# Reading the interface of a minibinder against an archaeal HEPN domain

The starting design is a 65-residue minibinder that lays two helices against a helical surface of its target, a HEPN domain protein from unclassified Candidatus Bathyarchaeota.

Target sequence: MMREKAFLMLKRAKRWLSPAEVELKKGHFDNVIYLCQMCVETAAKAVFTALGIDYPKEHDVSMVFRQLSQRDDLPLWFRKNVFTISATIKSLAEIRGDAAYGYERGLSPVYFKGKALDSIKAVASILNDCEKLLREIFK

Starting binder: NDDDEEDEEEDRETMKFLNLFINVMKDEDGKLSEEAKKLIITVAEIELSKNPELLEKFIKRVKSL

Co-folded model of the target and the binder:
């Protein structure tokens, strides 16, 4: 039940990555950021669900995620990645508002280009890490 | 001044987190590769974005390792 729910959530997270890649090719860098944020937030919550961790109903769950670095029951390879994953969660949550509503503040899509390129690479790697972890937890 | 105490505690917890990252990335000789240093600094720039003085001090320390 927790296994099936966690993998379902991770599968849902992955569905946002394809549209993000399409938006990247179109130069819609603000949409890329928004979609990457949804992806990484859902992936983090899948990991929490797999571990039975309660999390706040917020976009930025990085403070909860950081604590995984000290979980001795998790594999070392994952604990090493927690630092970069938590930073990505925090960064994307912080810029999500600007990416979703930046036109009201005069921010063009080009403003987000560098972040969008970095975010797709980071999120793809995070999805792979989260899936590998879930497979190790539930093997 | 609850907000001030909360900010200082958050910075202390962030520094503990970043120091743990350094220790995890050290090799058997206690050294950081240049790639490890770059990654640690990248994370620190995000985590300490609200405290540039602390960030600068941390970056200096990482580069000296």
């Amino acid at each position: 039940m927790m296994r099936e729910k966690a993998f379902l959530m991770l599968k849902r997270a992955k569905r946002w990555l394809s549209p993000a890649e399409v938006e990247l090719k179109k130069g819609h860098f603000d949409n890329v950021i928004y979609l990457c944020q949804m992806c990484v937030e859902t992936a983090a919550k899948a990991v929490f669900t797999a571990l039975g961790i309660d999390y706040p109903k917020e976009h930025d769950v990085s403070m909860v995620f950081r604590q995984l670095s000290q979980r001795d029951d998790l594999p070392l390879w994952f604990r090493k990645n927690v630092f970069t994953i938590s930073a990505t969660i925090k960064s994307l949550a912080e810029i999500r508002g600007d990416a979703a509503y930046g036109y009201e503040r005069g921010l063009s899509p080009v403003y987000f280009k560098g972040k969008a390129l970095d975010s797709i690479k980071a999120v793809a790697s995070i999805l792979n890490d989260c899936e590998k972890l879930l497979r190790e937890i539930f093997k | 001044n609850d907000d001030d105490e909360e900010d200082e505690e958050e910075d202390r917890e962030t520094m503990k987190f970043l120091n743990l990252f350094i220790n995890v990335m050290k090799d058997e000789d206690g050294k950081l590769s240049e790639e490890a240093k770059k990654l640690i600094i990248t994370v620190a720039e995000i985590e300490l974005s609200k405290n540039p003085e602390l960030l600068e001090k941390f970056i200096k320390r990482v580069k000296s390792l």

On the binder's first helix, Thr14 hydrogen-bonds to target Arg66. Phe17, Leu20, Phe21 and Val24 gather around target Phe83, with Phe17 also reaching Arg66 and Val24 reaching Lys80. On the second helix, Val43 rests on target Thr84 and Ala87, Ile46 lies across Ala87, Lys90 and Ser91, and Glu47 forms salt bridges with Arg66 and Lys90.

All structures and binding outcomes here are computed predictions, with no measurements behind them. Each variant is made from, and compared with, the working design, meaning the best so far. Changes always refer to binder residues.

## 1. Position 14

Problem: What does p.Thr14Leu, on the first helix, do to binding?

Solution: Predicted binding is about the same, and Thr14 stays. Leucine cannot keep threonine's hydrogen bond to target Arg66, but it packs against that residue instead. One contact appears to compensate for the other.

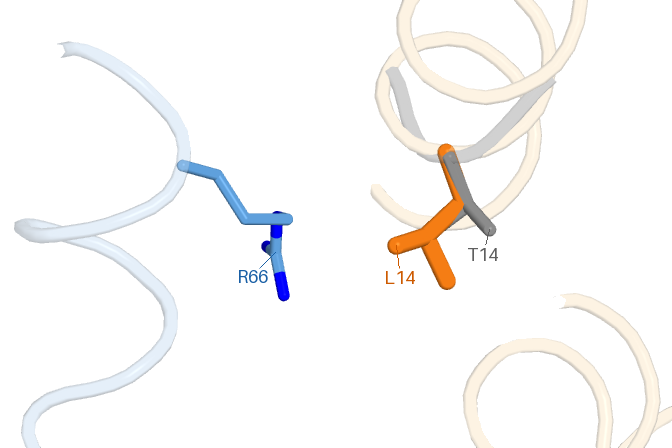
p.Thr14Leu beside target Arg66, with the old side chain gray, the new one orange and target residues blue. Each close-up shows one of several predicted models, with close polar atoms joined by dashes; some don't hold up in repeat predictions, and the text doesn't count them.

## 2. Position 21

Problem: How does p.Phe21Leu, further along that helix, fare?

Solution: Predicted binding is much weaker, so Phe21 is kept. Its ring packs on target Phe83, whereas the leucine variant finds no reliable binding position. Hydrophobicity alone seems insufficient, and the ring's size and shape probably matter.

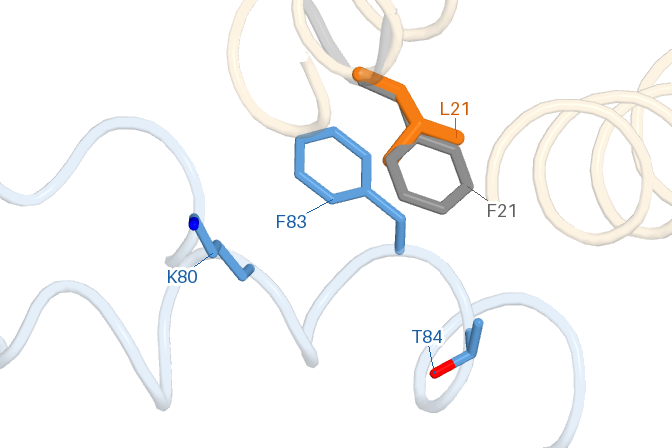
p.Phe21Leu overlaid on the earlier pose, near target Lys80, Phe83 and Thr84.

## 3. Positions 17 and 43

Problem: What follows from p.Phe17Leu + p.Val43Asp, one change on each helix?

Solution: The pair gives much weaker predicted binding and is dropped. Phe17 normally covers target Arg66 and Phe83, and Val43 meets Thr84 and Ala87. With the variant's placement uncertain, either the lost ring or the added charge could be responsible.

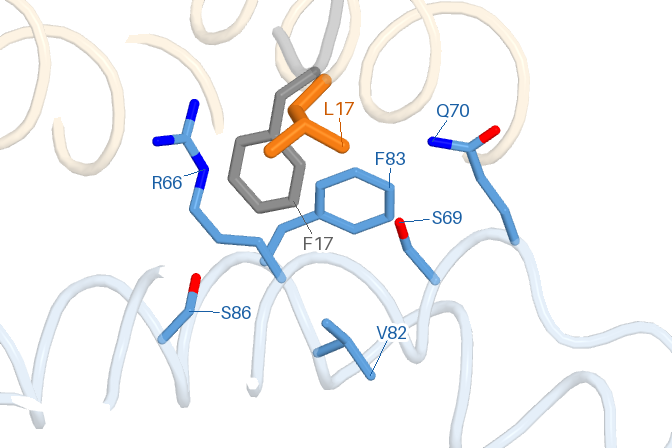
p.Phe17Leu overlaid on the earlier pose, near target Arg66, Val82 and Phe83.

## 4. Position 39

Problem: What is the effect of p.Leu39Val on the second helix?

Solution: Predicted binding is essentially unchanged, and Leu39 remains. Both side chains only graze target Thr84, which may explain why shortening this one matters so little.

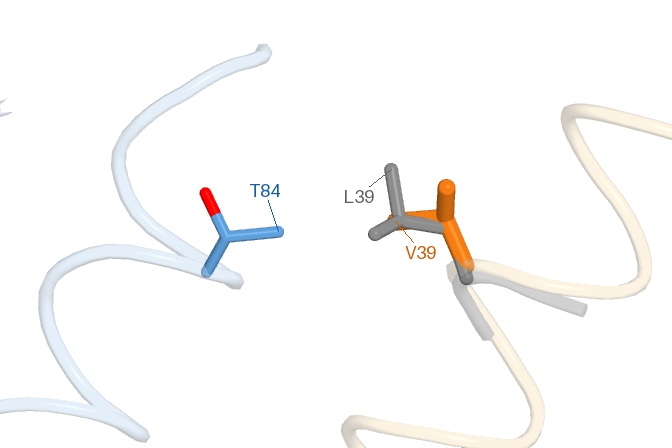
p.Leu39Val beside target Thr84.

## 5. Position 24

Problem: How does the first helix take p.Val24Asp?

Solution: Predicted binding becomes much weaker, and valine is retained. Val24 packs on target Lys80 and Phe83, while the aspartate variant has no dependable pose. Despite the nearby lysine, a short, charged side chain probably suits this nonpolar contact poorly.

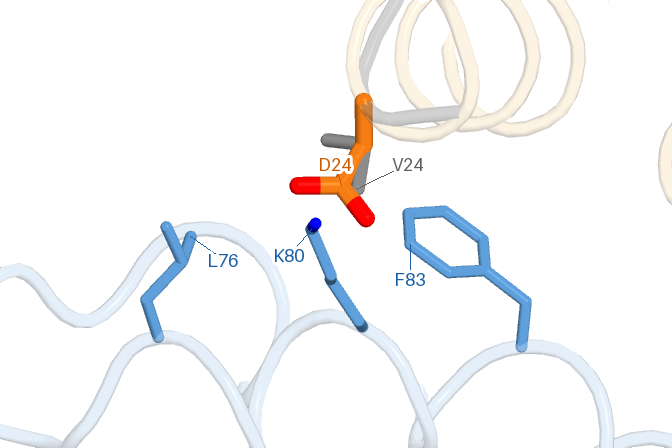
p.Val24Asp overlaid on the earlier pose, near target Leu76, Lys80 and Phe83.

## 6. Position 43

Problem: What happens with p.Val43Leu on the second helix?

Solution: Much weaker binding is predicted, so Val43 stays. Valine sits against target Thr84 and Ala87, and the leucine variant cannot be placed with confidence. Both residues are hydrophobic, which suggests that the close approach of the helices demands a compact shape.

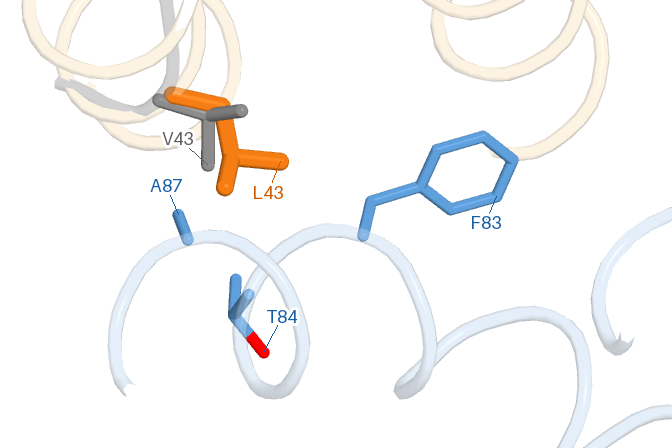
p.Val43Leu overlaid on the earlier pose, near target Phe83, Thr84 and Ala87.

## 7. Position 10

Problem: What does p.Glu10Tyr do, early in the first helix?

Solution: Predicted binding is stronger, and this variant becomes the working design. Glu10 has no lasting contact with the target, but tyrosine packs on Met63 and hydrogen-bonds to Arg66 and Lys90. Its ring and hydroxyl suit a mix of nonpolar and charged neighbors, apparently outweighing the loss of binder Glu47's salt bridge to Lys90.

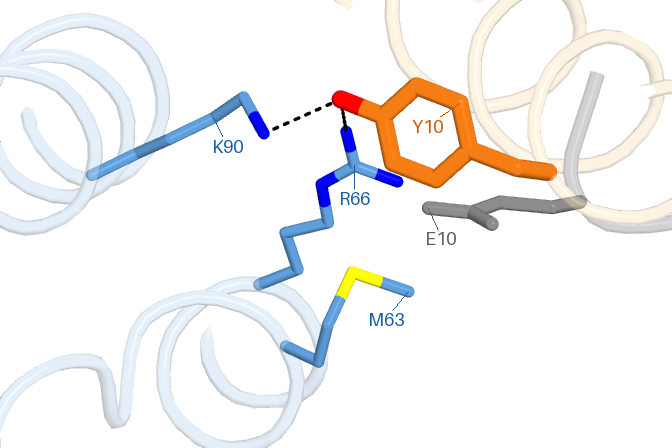
p.Glu10Tyr among target Met63, Arg66 and Lys90.

## 8. Positions 20 and 43

Problem: How does p.Leu20Ile + p.Val43Trp, spanning both helices, compare?

Solution: Predicted binding is far weaker, and neither change is kept. In the working design, Leu20 touches target Gln70 and Phe83, and Val43 touches Thr84 and Ala87. No convincing complex emerges for the variant. Crowding by tryptophan would fit the leucine result at 43, but isoleucine may contribute too.

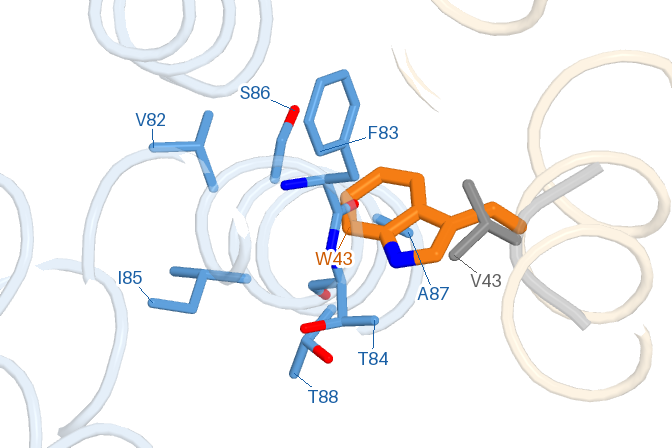
p.Val43Trp overlaid on the earlier pose, near target Phe83, Thr84 and Ala87.

## 9. Positions 10 and 13

Problem: What comes of p.Tyr10Gln + p.Glu13Met, a helical turn apart?

Solution: The variant has weaker predicted binding and is set aside. Gln10 only brushes target Met63 and lacks tyrosine's hydrogen bonds. Met13 makes a backbone hydrogen bond to target Arg66, which Glu13 hardly reaches. Losing tyrosine is a plausible cause, although the pair does not isolate it.

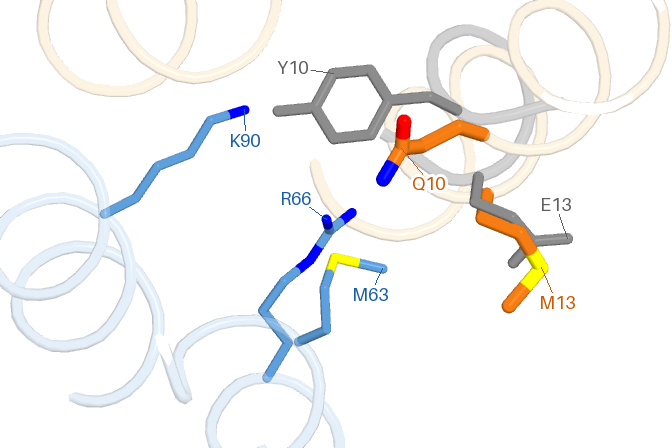
p.Tyr10Gln + p.Glu13Met near target Met63, Arg66 and Lys90.

## 10. Positions 20 and 46

Problem: What does p.Leu20Lys + p.Ile46Met, one change per helix, do?

Solution: Both are discarded, as predicted binding is much weaker. Leu20 lies against target Gln70 and Phe83, and Ile46 against Ala87, Lys90 and Ser91. The variant's pose is unresolved. Lysine adds positive charge near an already basic surface, and methionine is more flexible than isoleucine, so either might hurt.

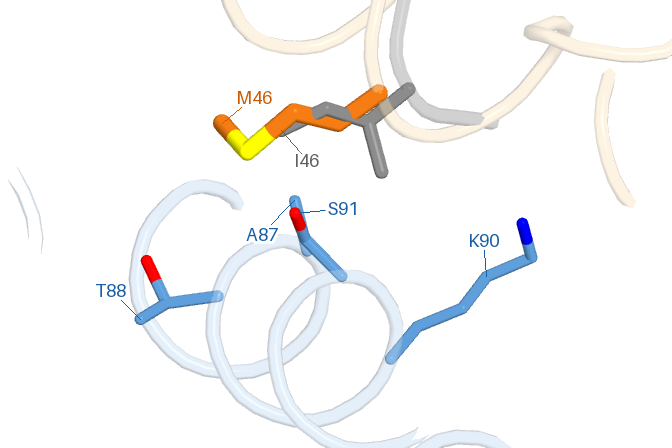
p.Ile46Met near target Ala87, Lys90 and Ser91.

## 11. Position 47

Problem: How does p.Glu47Asn on the second helix affect binding?

Solution: Predicted binding is weaker, and Glu47 stays. The salt bridge to target Arg66 disappears and the binder adopts a different pose, with Asn47 hydrogen-bonding to the target's Thr42 and Lys45. In this particular sequence, the acid seems to help hold the original position.

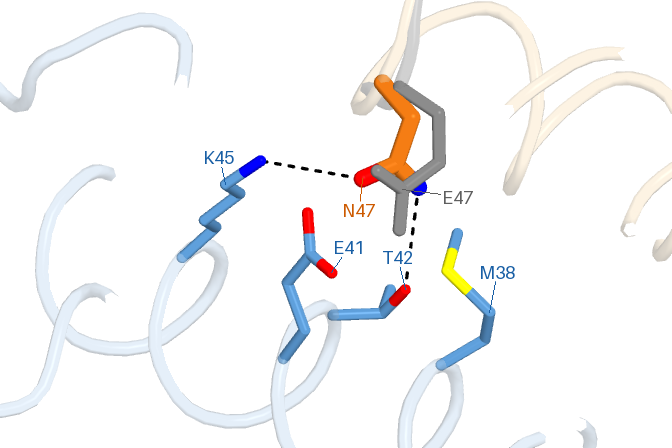
p.Glu47Asn near target Thr42 and Lys45, with the old binder overlaid on the new pose.

## 12. Positions 17 and 21

Problem: What is the result of p.Phe17Asn + p.Phe21Met on the first helix?

Solution: Far weaker predicted binding leaves the working design as it is. Both rings that meet target Phe83 are gone, along with Phe17's packing on Arg66, and no trustworthy pose remains. Lost aromatic packing is a reasonable explanation, though each position's share is unknown.

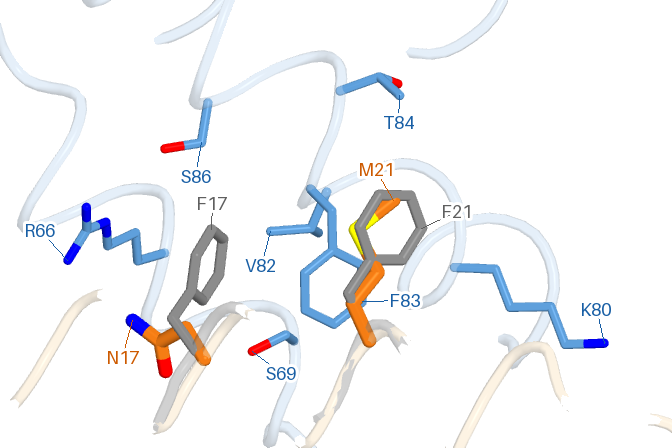
p.Phe17Asn + p.Phe21Met overlaid on the earlier pose, near target Arg66, Lys80 and Phe83.

## 13. Positions 21 and 47

Problem: How does p.Phe21Tyr + p.Glu47Lys, involving both helices, perform?

Solution: Predicted binding is much weaker, and the pair is rejected. Tyrosine adds a hydroxyl to the ring that packs on target Phe83, while lysine reverses the charge that pairs with Arg66. Repulsion or a poorly accommodated hydroxyl could be at fault, but the variant's placement is too uncertain to tell.

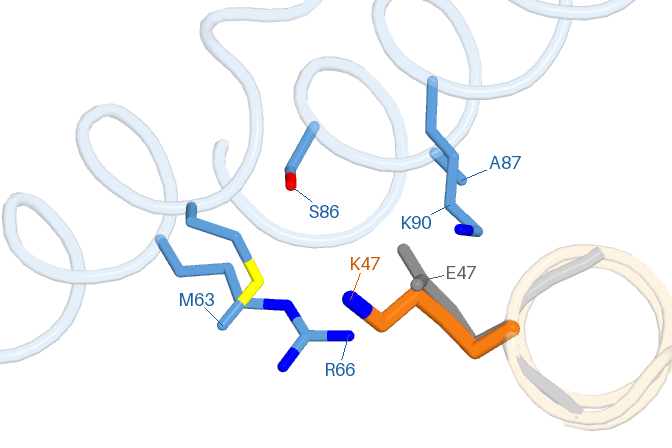
p.Glu47Lys overlaid on the earlier pose, near target Arg66, Ala87 and Lys90.

## 14. Positions 14 and 47

Problem: What follows from p.Thr14Ser + p.Glu47Ala, which shortens a side chain on each helix?

Solution: This variant shows much weaker predicted binding and is not adopted. Thr14 and Glu47 both engage target Arg66. Serine keeps a hydroxyl, but alanine cannot form a salt bridge, and no clear pose results. Disturbing both partners of the arginine may be costly.

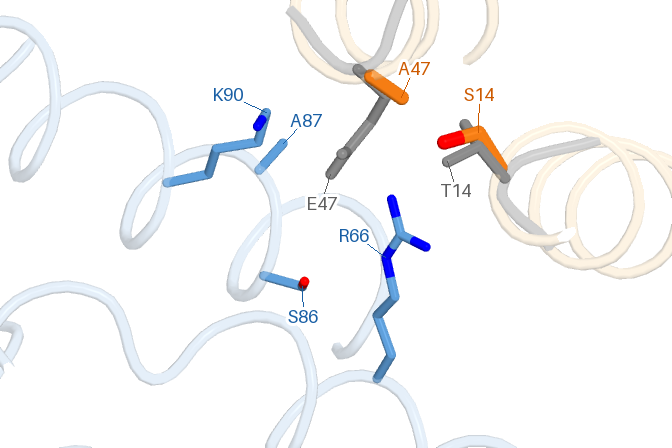
p.Thr14Ser + p.Glu47Ala overlaid on the earlier pose, near target Arg66 and Lys90.

## 15. Position 49

Problem: What does p.Ser49Lys do in the loop after the second helix?

Solution: Stronger predicted binding makes this the working design. Ser49 has no consistent partner on the target, whereas lysine forms a salt bridge with Glu94. Its length and positive charge probably let it extend the interface to this acidic edge.

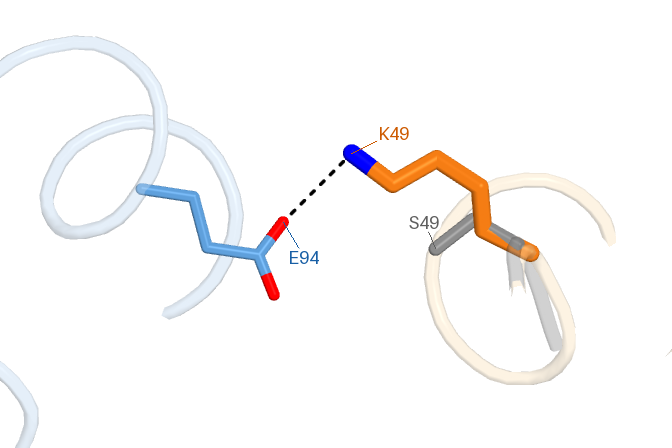
p.Ser49Lys beside target Glu94.

## 16. Position 20

Problem: How does p.Leu20Glu on the first helix fare?

Solution: Predicted binding is stronger, and Glu20 is carried forward. Glutamate preserves leucine's packing on target Gln70 and Phe83 and adds hydrogen bonds to Ser69 and Gln70. Binder Phe17 also gains contact with target Val82. The site seems to suit a nonpolar stem ending in hydrogen-bond acceptors.

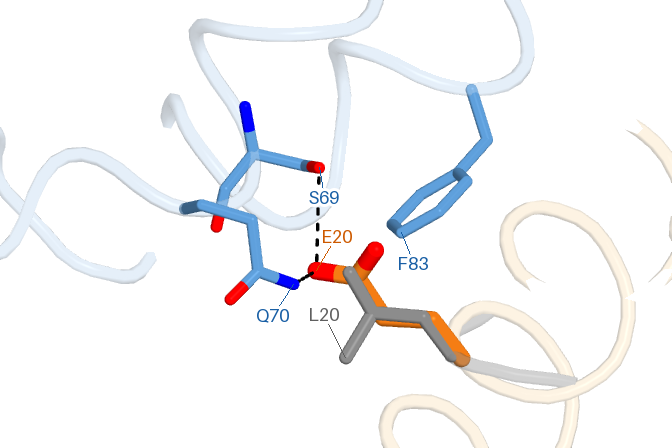
p.Leu20Glu among target Ser69, Gln70 and Phe83.

## 17. Positions 17 and 21

Problem: What happens when p.Phe17Trp + p.Phe21Trp enlarges both rings?

Solution: Predicted binding turns much weaker, so the phenylalanines stay. Phe17 fits against target Arg66, Val82 and Phe83, and Phe21 against Phe83 and Thr84. The variant has no credible pose. Aromatic character alone appears insufficient, and at least one tryptophan may be too bulky.

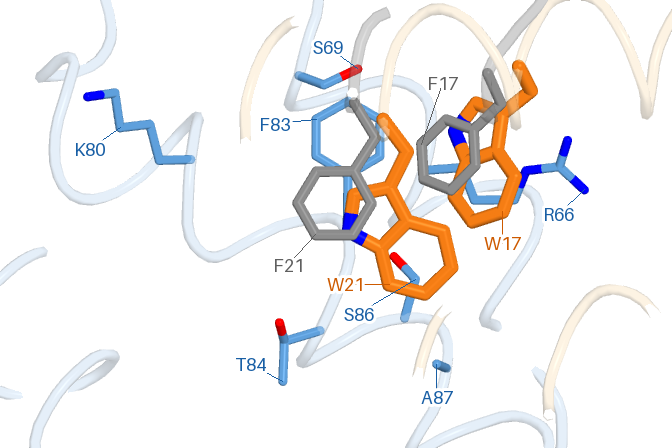
p.Phe17Trp + p.Phe21Trp near target Arg66, Phe83 and Thr84.

## 18. Positions 13 and 47

Problem: What is the effect of p.Glu13His + p.Glu47Pro, one on each helix?

Solution: The prediction is much weaker binding, and neither change survives. Glu13 only skims target Arg66, while Glu47 forms a salt bridge with it. The variant does not dock convincingly. Proline may distort the second helix, though histidine's part cannot be separated out.

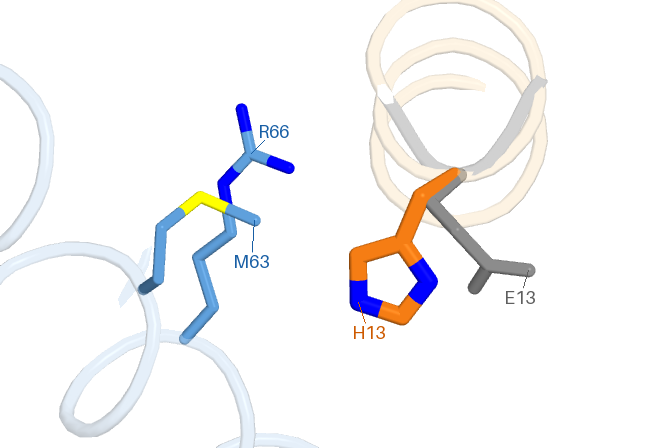
p.Glu13His overlaid on the earlier pose, near target Met63 and Arg66.

## 19. Positions 42 and 47

Problem: How does p.Thr42Lys + p.Glu47Asn, both on the second helix, compare?

Solution: Predicted binding is stronger, and both changes enter the working design. Neither threonine nor lysine at binder position 42 holds a contact with the target. Asn47 gives up the salt bridge and only lightly touches target Arg66, Ala87 and Lys90, so the contacts do not explain the gain. The same asparagine weakened predicted binding in variant 11, but that binder lacked Glu20 and Lys49 as well as Lys42, so Lys42 alone cannot be credited.

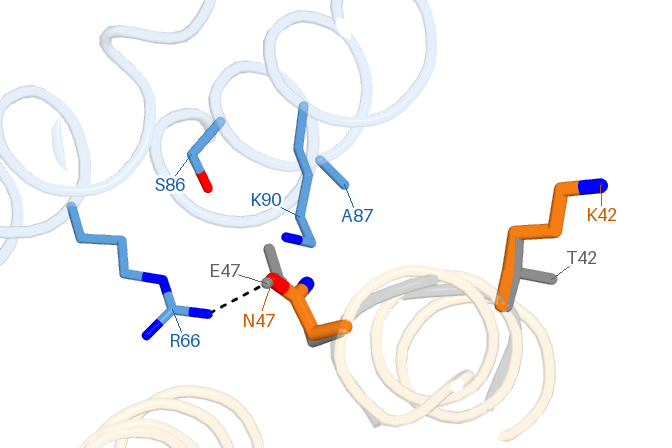
p.Thr42Lys + p.Glu47Asn with target Arg66, Ala87 and Lys90.

## The resulting design

The best design overall is variant 19, carrying p.Glu10Tyr + p.Leu20Glu + p.Thr42Lys + p.Glu47Asn + p.Ser49Lys. Its predicted binding is far stronger than the starting design's, and its interface is modelled with confidence.

Final binder: NDDDEEDEEYDRETMKFLNEFINVMKDEDGKLSEEAKKLIIKVAEINLKKNPELLEKFIKRVKSL

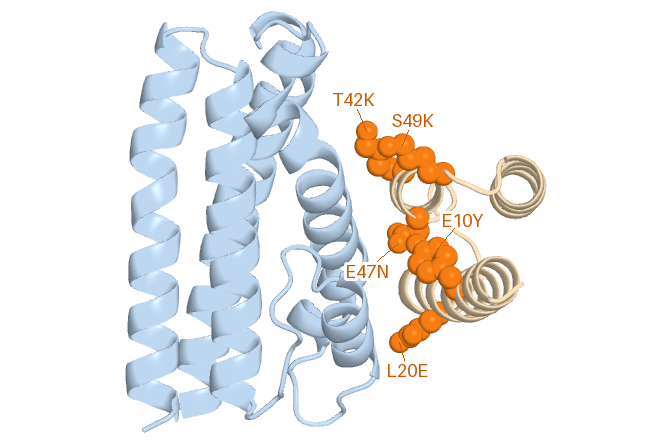
The whole final complex, with the target pale blue, the binder pale orange and side chains that differ from the start as orange spheres.

## What this target wants

The predictions favor a closely fitted hydrophobic center: binder Phe17, Phe21 and Val24 around target Phe83, and compact Val43 against Thr84 and Ala87. Ile46 continues the packing toward target Lys90 and Ser91, though it is never varied alone.

Around that center, they favor side chains with reach and matching chemistry. Binder Tyr10 packs on target Met63, Glu20 hydrogen-bonds to Ser69 while leaning on Phe83, and Lys49 pairs with Glu94. Position 14 accepts threonine or leucine against target Arg66, and position 39 accepts leucine or valine. Position 47 depends on context: glutamate is preferred in an earlier design, while asparagine works alongside Lys42 in the final one.

The clearest things to avoid, according to the predictions, are leucine at binder position 21 or 43 and aspartate at 24. Paired changes also caution against replacing Phe17 or putting lysine, alanine or proline at 47, though they cannot assign the blame to one residue.